Reading mutations in a minibinder against BirA

The target is the bifunctional ligase/repressor BirA from Bacillota, and the sequence here may be a single domain of it. The site is a mostly helical stretch that mixes hydrophobic and polar side chains with several arginines and lysines.

Target sequence: MENEFLKYLKDYHTGKEKAASSAYLQNKLSISSRTIRKIVNQLRNDGIPICSDENGYYYAEDTDEVLNSIYQMTSRIREIARAKNGLVKSLKRFPDNSGQLILQIDGGEEKR

Starting minibinder, 77 residues: MTLEEQLTEDVKEAMEWAREVGFDTSSPEYRAGEAIVEAVRRGSGLPLPVLLDRLLVAAVRLGDAVSAHVLEERAAQ

In silico complex, binder last:
């Protein structure tokens, strides 16, 4: 399936202007959107230049199309990292009960 | 804001967070953040793909190190 997907995209959907929507590919290749995302992820991990945008998936025609996909991926990584850090920061909104346990043990944690 | 500007602000925000929580500002992650922010301020000369990747790496590595520091301090209390 990965080879069939790759060959089809490379043969008929090379270049941003020829992007194929997920719905179109689902119908054309008789696969689910989940399967498409899995295949695209695996092809990208293998260094195959599968790009995507709001119009769908395409095989990159040139370096600039690959770089634009890299920048989009960079932005997504940034947003995930920011959200994770925000969750870590939010912990201060909840008192840490281990301090209470230390106080219940009495005096040991003020050591000092 | 451009992606470059966003990532630069992320590095600066991670540096501020590091200082707020007492993270070691002599650490390699904090010093890398300082270096890339200064390089951007002076006009780095780096090709854009290289600059964006270095900014992303600096922001993520510092954020992760500060996160680990916060989580470790909380667990130790």
């Amino acid at each position: 399936m990965e080879n069939e997907f790759l060959k089809y995209l490379k043969d008929y959907h090379t270049g941003k202007e020829k992007a194929a929507s997920s719905a179109y590919l689902q119908n054309k290749l008789s696969i689910s959107s989940r399967t498409i995302r899995k295949i695209v992820n695996q092809l990208r991990n293998d260094g195959i230049p599968i790009c995507s945008d709001e119009n769908g998936y395409y095989y990159a025609e040139d370096t600039d199309e690959v770089l634009n996909s890299i920048y989009q991926m960079t932005s997504r990584i940034r947003e995930i990292a920011r959200a994770k850090n925000g969750l870590v920061k939010s912990l201060k909104r909840f008192p840490d009960n281990s301090g209470q346990l230390i106080l219940q043990i009495d005096g040991g944690e003020e050591k000092r | 804001m451009t992606l470059e500007e966003q990532l630069t602000e992320d590095v600066k925000e991670a540096m501020e967070w590091a200082r707020e929580v007492g993270f070691d500002t002599s650490s390699p992650e904090y010093r890398a953040g300082e270096a890339i922010v200064e390089a951007v301020r002076r006009g780095s000369g780096l090709p854009l793909p290289v600059l964006l990747d270095r900014l992303l790496v600096a922001a993520v590595r510092l954020g992760d190190a500060v996160s680990a520091h916060v989580l470790e301090e909380r667990a130790a209390q």

The binder faces the site, which runs from target Leu67 to Asp96, with its first and third helices. Every mutation is in the binder, and each mutant is built on and compared with the template, meaning the best design so far. Nothing here is measured: structures and outcomes alike are computed predictions.

1. Problem: Does Leu52Met belong under stronger binder, weaker binder or no change? Solution: No change is predicted, and the template stays. Leu52, in helix 3, rests against target Tyr71, and methionine does the same. Either hydrophobic side chain seems to suit the aromatic ring.

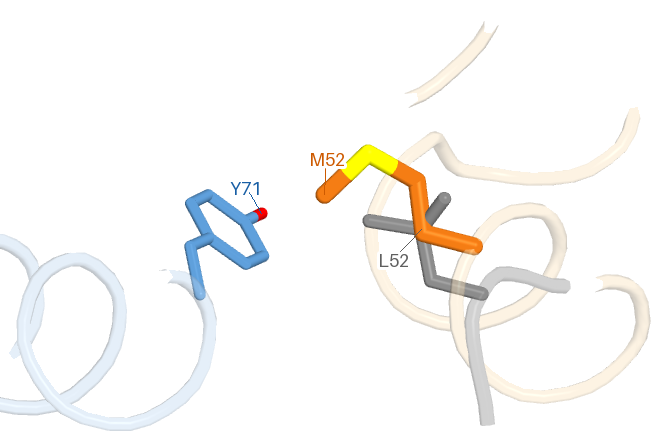
Leu52Met beside target Tyr71, with the old side chain in gray, the new one in orange and the target in blue. Throughout, dashed lines are the polar contacts of just the one model drawn; only those that persist from model to model count as bonds in the text.

2. Problem: If the template acquires Gln6Tyr, which way does binding move? Solution: Steeply downward, by prediction. Gln6, in helix 1, lies against target Arg78. The mutant cannot be placed reliably on the target, so we can only infer that the bulky ring fits poorly there.

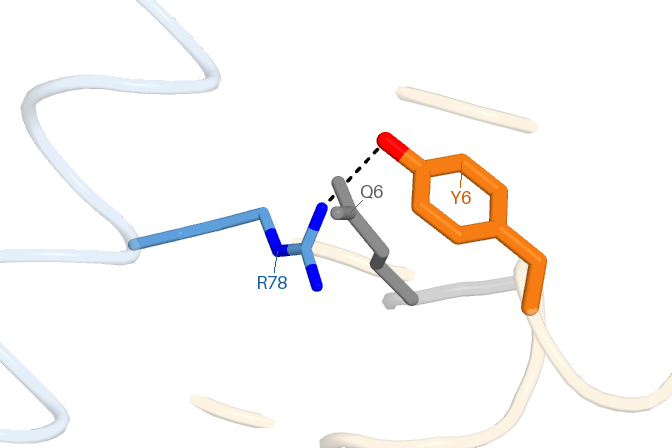
Gln6Tyr with target Arg78.

3. Problem: What does Leu7Lys do to affinity? Solution: It greatly reduces predicted affinity. Leu7, in helix 1, also leans on target Arg78, and with lysine no dependable complex emerges. Trading a hydrophobic contact for a positive charge beside an arginine is plausibly unfavorable.

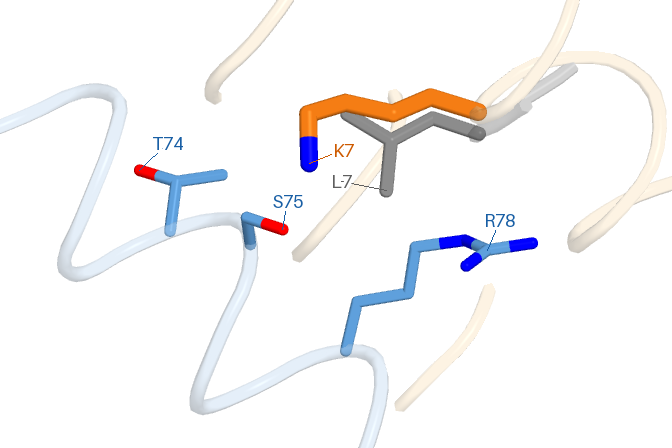
Leu7Lys laid onto the template's pose, with target Thr74, Ser75 and Arg78.

4. Problem: Does Gly63Tyr/Ser67His bind less well than the template? Solution: Yes, far less well in the prediction. In helix 3, Gly63 grazes target Lys84 and Asn85, while Ser67 hydrogen-bonds to both and touches Val88. The mutant's placement is uncertain. Two rings may crowd this close approach, though neither can be blamed alone.

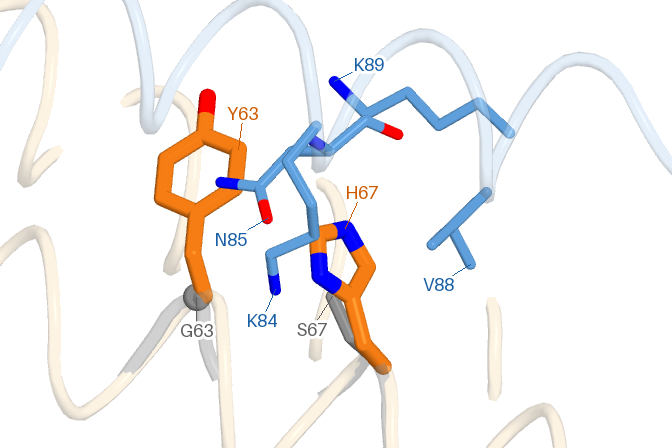
Gly63Tyr/Ser67His laid onto the template's pose, with target Lys84, Asn85, Val88 and Lys89.

5. Problem: Does Leu7Tyr/Arg74Ile hold the target more tightly? Solution: Seemingly not; its modelled grip loosens drastically. Binder Arg74, in helix 3, hydrogen-bonds to the backbone of target Leu91 and Phe94 and lies against Leu91 and Asp96. Isoleucine's side chain cannot make such bonds, and tyrosine may fit badly beside target Arg78. No trustworthy pose results, and the two effects cannot be separated.

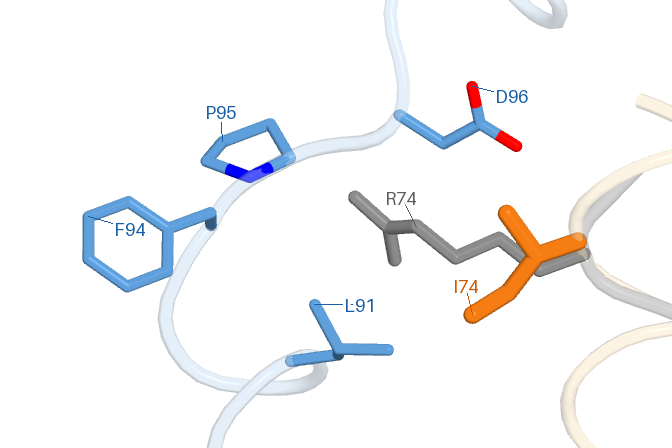
Arg74Ile laid onto the template's pose, with target Leu91, Phe94, Pro95 and Asp96.

6. Problem: Is Glu13Lys an improvement on the template? Solution: No, it is a long step backward in predicted binding. Glu13, in helix 1, forms a salt bridge with target Arg82, whereas the mutant finds no convincing position. Reversing the charge probably turns attraction into repulsion.

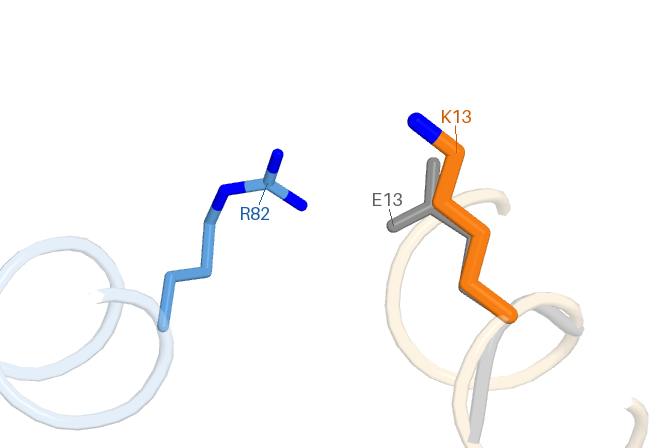
Glu13Lys laid onto the template's pose, with target Arg82.

7. Problem: Which bin takes Gln6Glu/Ser26Glu: stronger, weaker or unchanged? Solution: Predicted binding is about unchanged, so neither mutation is kept. Glu6 lies against target Arg78 as the similarly shaped glutamine does, but gains no salt bridge. Position 26, in a loop, has no lasting target contact with either side chain.

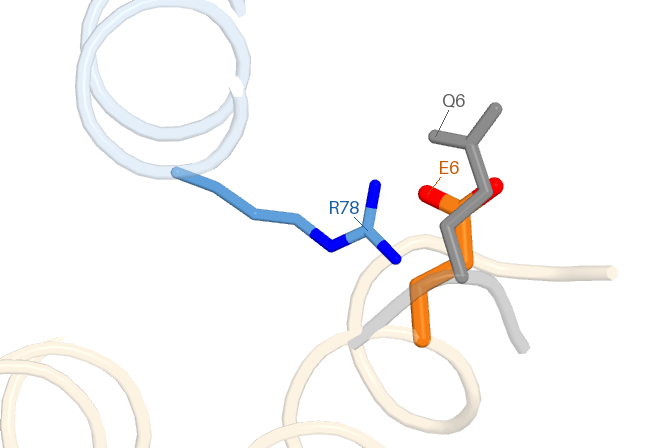
Gln6Glu with target Arg78.

8. Problem: Suppose the template takes on Leu48Gln; where does binding go? Solution: Upward, the prediction says, and this mutant becomes the template. Leu48, in helix 3, only brushes target Tyr71, and glutamine makes no persistent contact. A polar residue may suit this edge of the interface, but the contacts do not explain the gain.

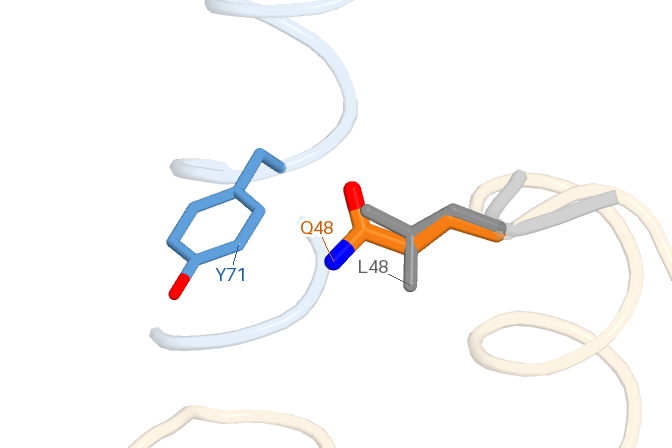
Leu48Gln with target Tyr71.

9. Problem: A basic question, but what does Leu7Thr/Leu52Glu do to affinity? Solution: It reduces computed affinity. The shorter Thr7 scarcely reaches target Arg78, where leucine packs. Glu52 still meets target Tyr71, but puts a charge in place of a hydrophobic side chain. Either change could account for the loss.

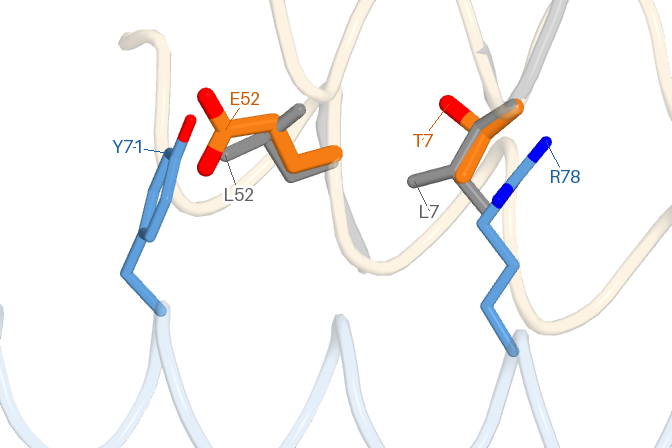
Leu7Thr/Leu52Glu with target Tyr71 and Arg78, the template laid onto the mutant's pose.

10. Problem: Does Leu56Tyr bind less well than the template? Solution: Yes, it is expected to bind less well. Leu56, in helix 3, nestles among target Thr74, Ile77 and Arg78. Tyrosine keeps Thr74 and Ile77 but loses Arg78, suggesting that a flat ring matches this spot less closely than a branched chain.

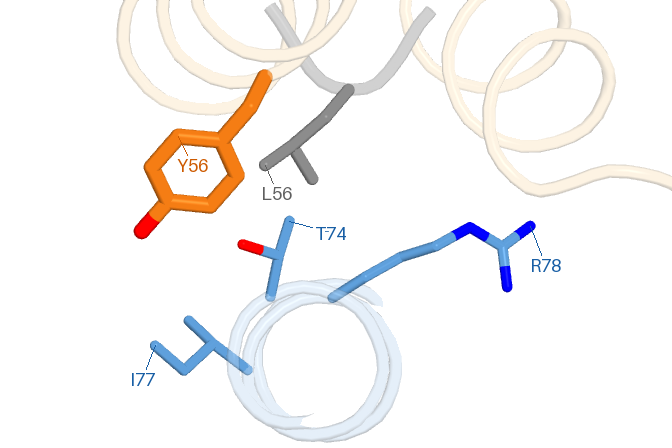
Leu56Tyr with target Thr74, Ile77 and Arg78.

11. Problem: Does Leu7Gly cling to the target more tightly? Solution: Apparently not; its predicted hold is far weaker. Glycine removes the side chain that meets target Arg78, and the binder's position becomes uncertain. Lost packing is a likely cause, and glycine's flexibility may also unsettle helix 1.

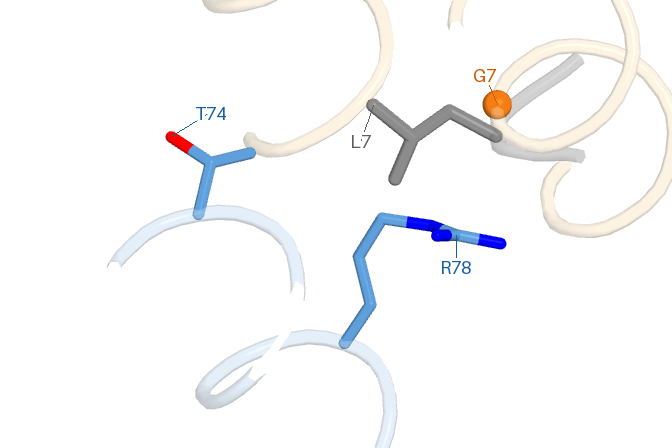
Leu7Gly with target Thr74 and Arg78.

12. Problem: Does Leu3Glu improve on the template? Solution: No, it is a major setback for modelled binding. Leu3, in helix 1, covers target Tyr71, Thr74 and Ser75, while the mutant yields no reliable complex. Burying a charge against this uncharged patch is probably costly.

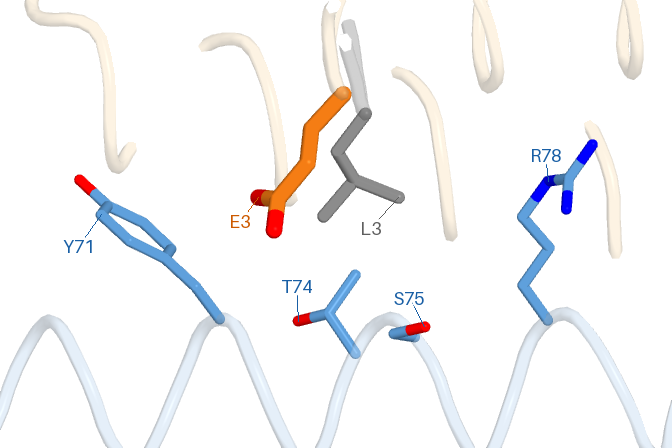
Leu3Glu with target Tyr71, Thr74, Ser75 and Arg78.

13. Problem: Would you file Leu7Phe under stronger, weaker or no change? Solution: Much weaker, as predicted. Leucine's contact with target Arg78 gives way to an arrangement too uncertain to read. Phenylalanine is hydrophobic too, so size and shape appear to matter here as well.

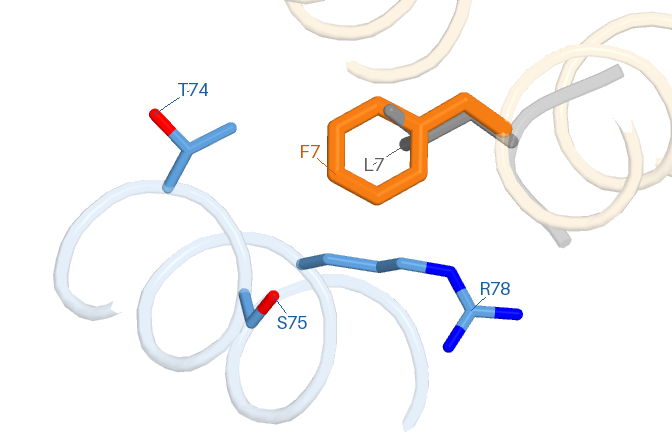
Leu7Phe with target Thr74, Ser75 and Arg78.

14. Problem: If the template acquires Ala14Asn/Gln48Glu, in which direction does binding shift? Solution: Upward in the prediction, and both mutations are carried forward. Neither old residue touches the target consistently. Now Asn14, in helix 1, grazes target Asn85, and Glu48 brushes target Tyr71. These light contacts, or added negative charge near a positive site, may help, but neither mutation can take the credit alone.

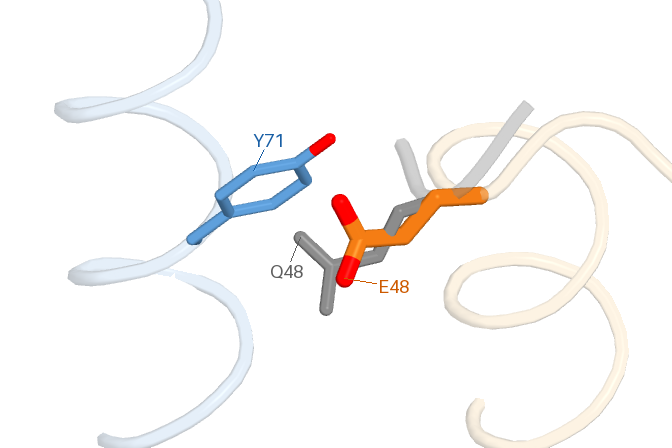
Gln48Glu with target Tyr71.

15. Problem: How does Leu3Phe affect affinity? Solution: It lowers predicted affinity. Phenylalanine keeps leucine's contacts with target Thr74 and Ser75 but loses Tyr71. Binder Asp10 also stops packing against target Arg82, hinting that the larger ring shifts how helix 1 sits.

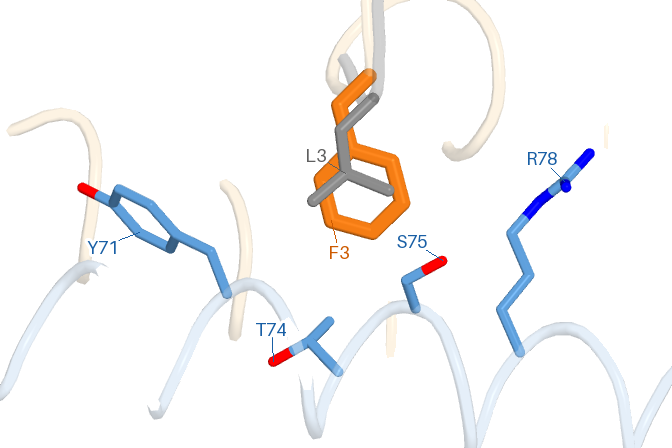
Leu3Phe with target Tyr71, Thr74, Ser75 and Arg78.

16. Problem: Does Met1Gln bind less well than the template? Solution: No, it is predicted to bind better and becomes the template. Position 1 lies in the loop at the binder's amino terminus, and neither side chain stays in touch with the target. The contacts leave this gain unexplained.

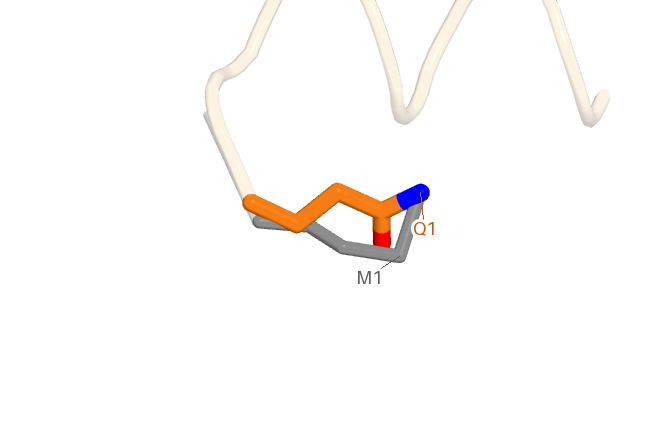
Met1Gln, with no target residue near enough to draw.

17. Problem: Does Asp10Trp/Arg74Leu grip the target more tightly? Solution: Seemingly not; its computed grip is far looser. Asp10, in helix 1, forms salt bridges with target Arg78 and Arg82. Tryptophan touches both, and Ala81 too, but forms no bridges. Binder Leu74 still meets target Leu91, without arginine's hydrogen bonds to the Leu91 and Phe94 backbone. Binder Leu7 also switches from target Arg78 to Thr74. Hydrophobic packing apparently fails to replace the polar bonds, though each mutation's share is unknown.

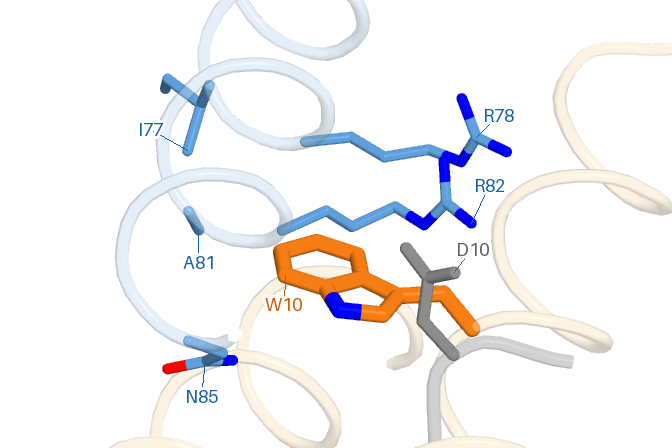
Asp10Trp with target Ile77, Arg78, Ala81, Arg82 and Asn85.

The best design overall carries Met1Gln/Ala14Asn/Leu48Glu. It is predicted to bind far better than the start, and its interface is modelled with confidence.

Final sequence: QTLEEQLTEDVKENMEWAREVGFDTSSPEYRAGEAIVEAVRRGSGLPEPVLLDRLLVAAVRLGDAVSAHVLEERAAQ

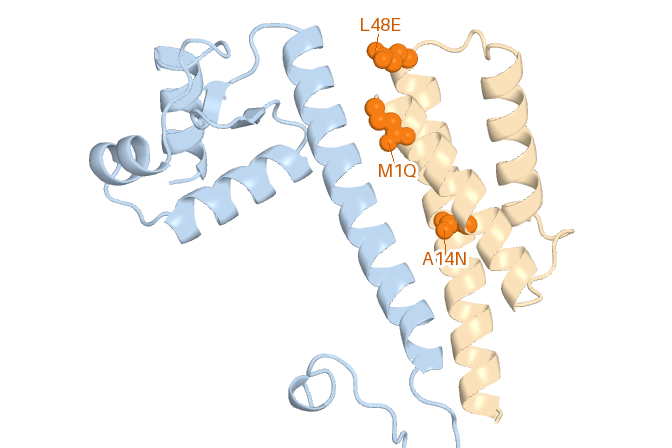
The whole final complex, with the target in pale blue, the binder in pale orange and the Met1Gln/Ala14Asn/Leu48Glu side chains as orange spheres.

Against this target, the predictions favor leucine at binder positions 3, 7 and 56, covering the target helix from Tyr71 to Arg78. Nearby, position 52 accepts leucine or methionine, and position 6 glutamine or glutamate. They also favor keeping the binder's polar links: Asp10 to target Arg78 and Arg82, Glu13 to Arg82, a small Ser67 to Lys84 and Asn85, and Arg74 to the backbone of Leu91 and Phe94. Of these, only Glu13 is tested alone. Binder Trp17, Pro49 and Val70 add packing, and Asp64 pairs with target Lys84, but none is varied.

The predicted gains come with polar or acidic residues at the edge of the interface or beyond it. The predictions discourage aromatic rings at positions 3, 6, 7 and 56, glutamate at 3, glycine at 7, and lysine facing the target's arginines. On the evidence of paired mutations, they also disfavor bulk at 63 and 67 and hydrophobic replacements at 10 and 74.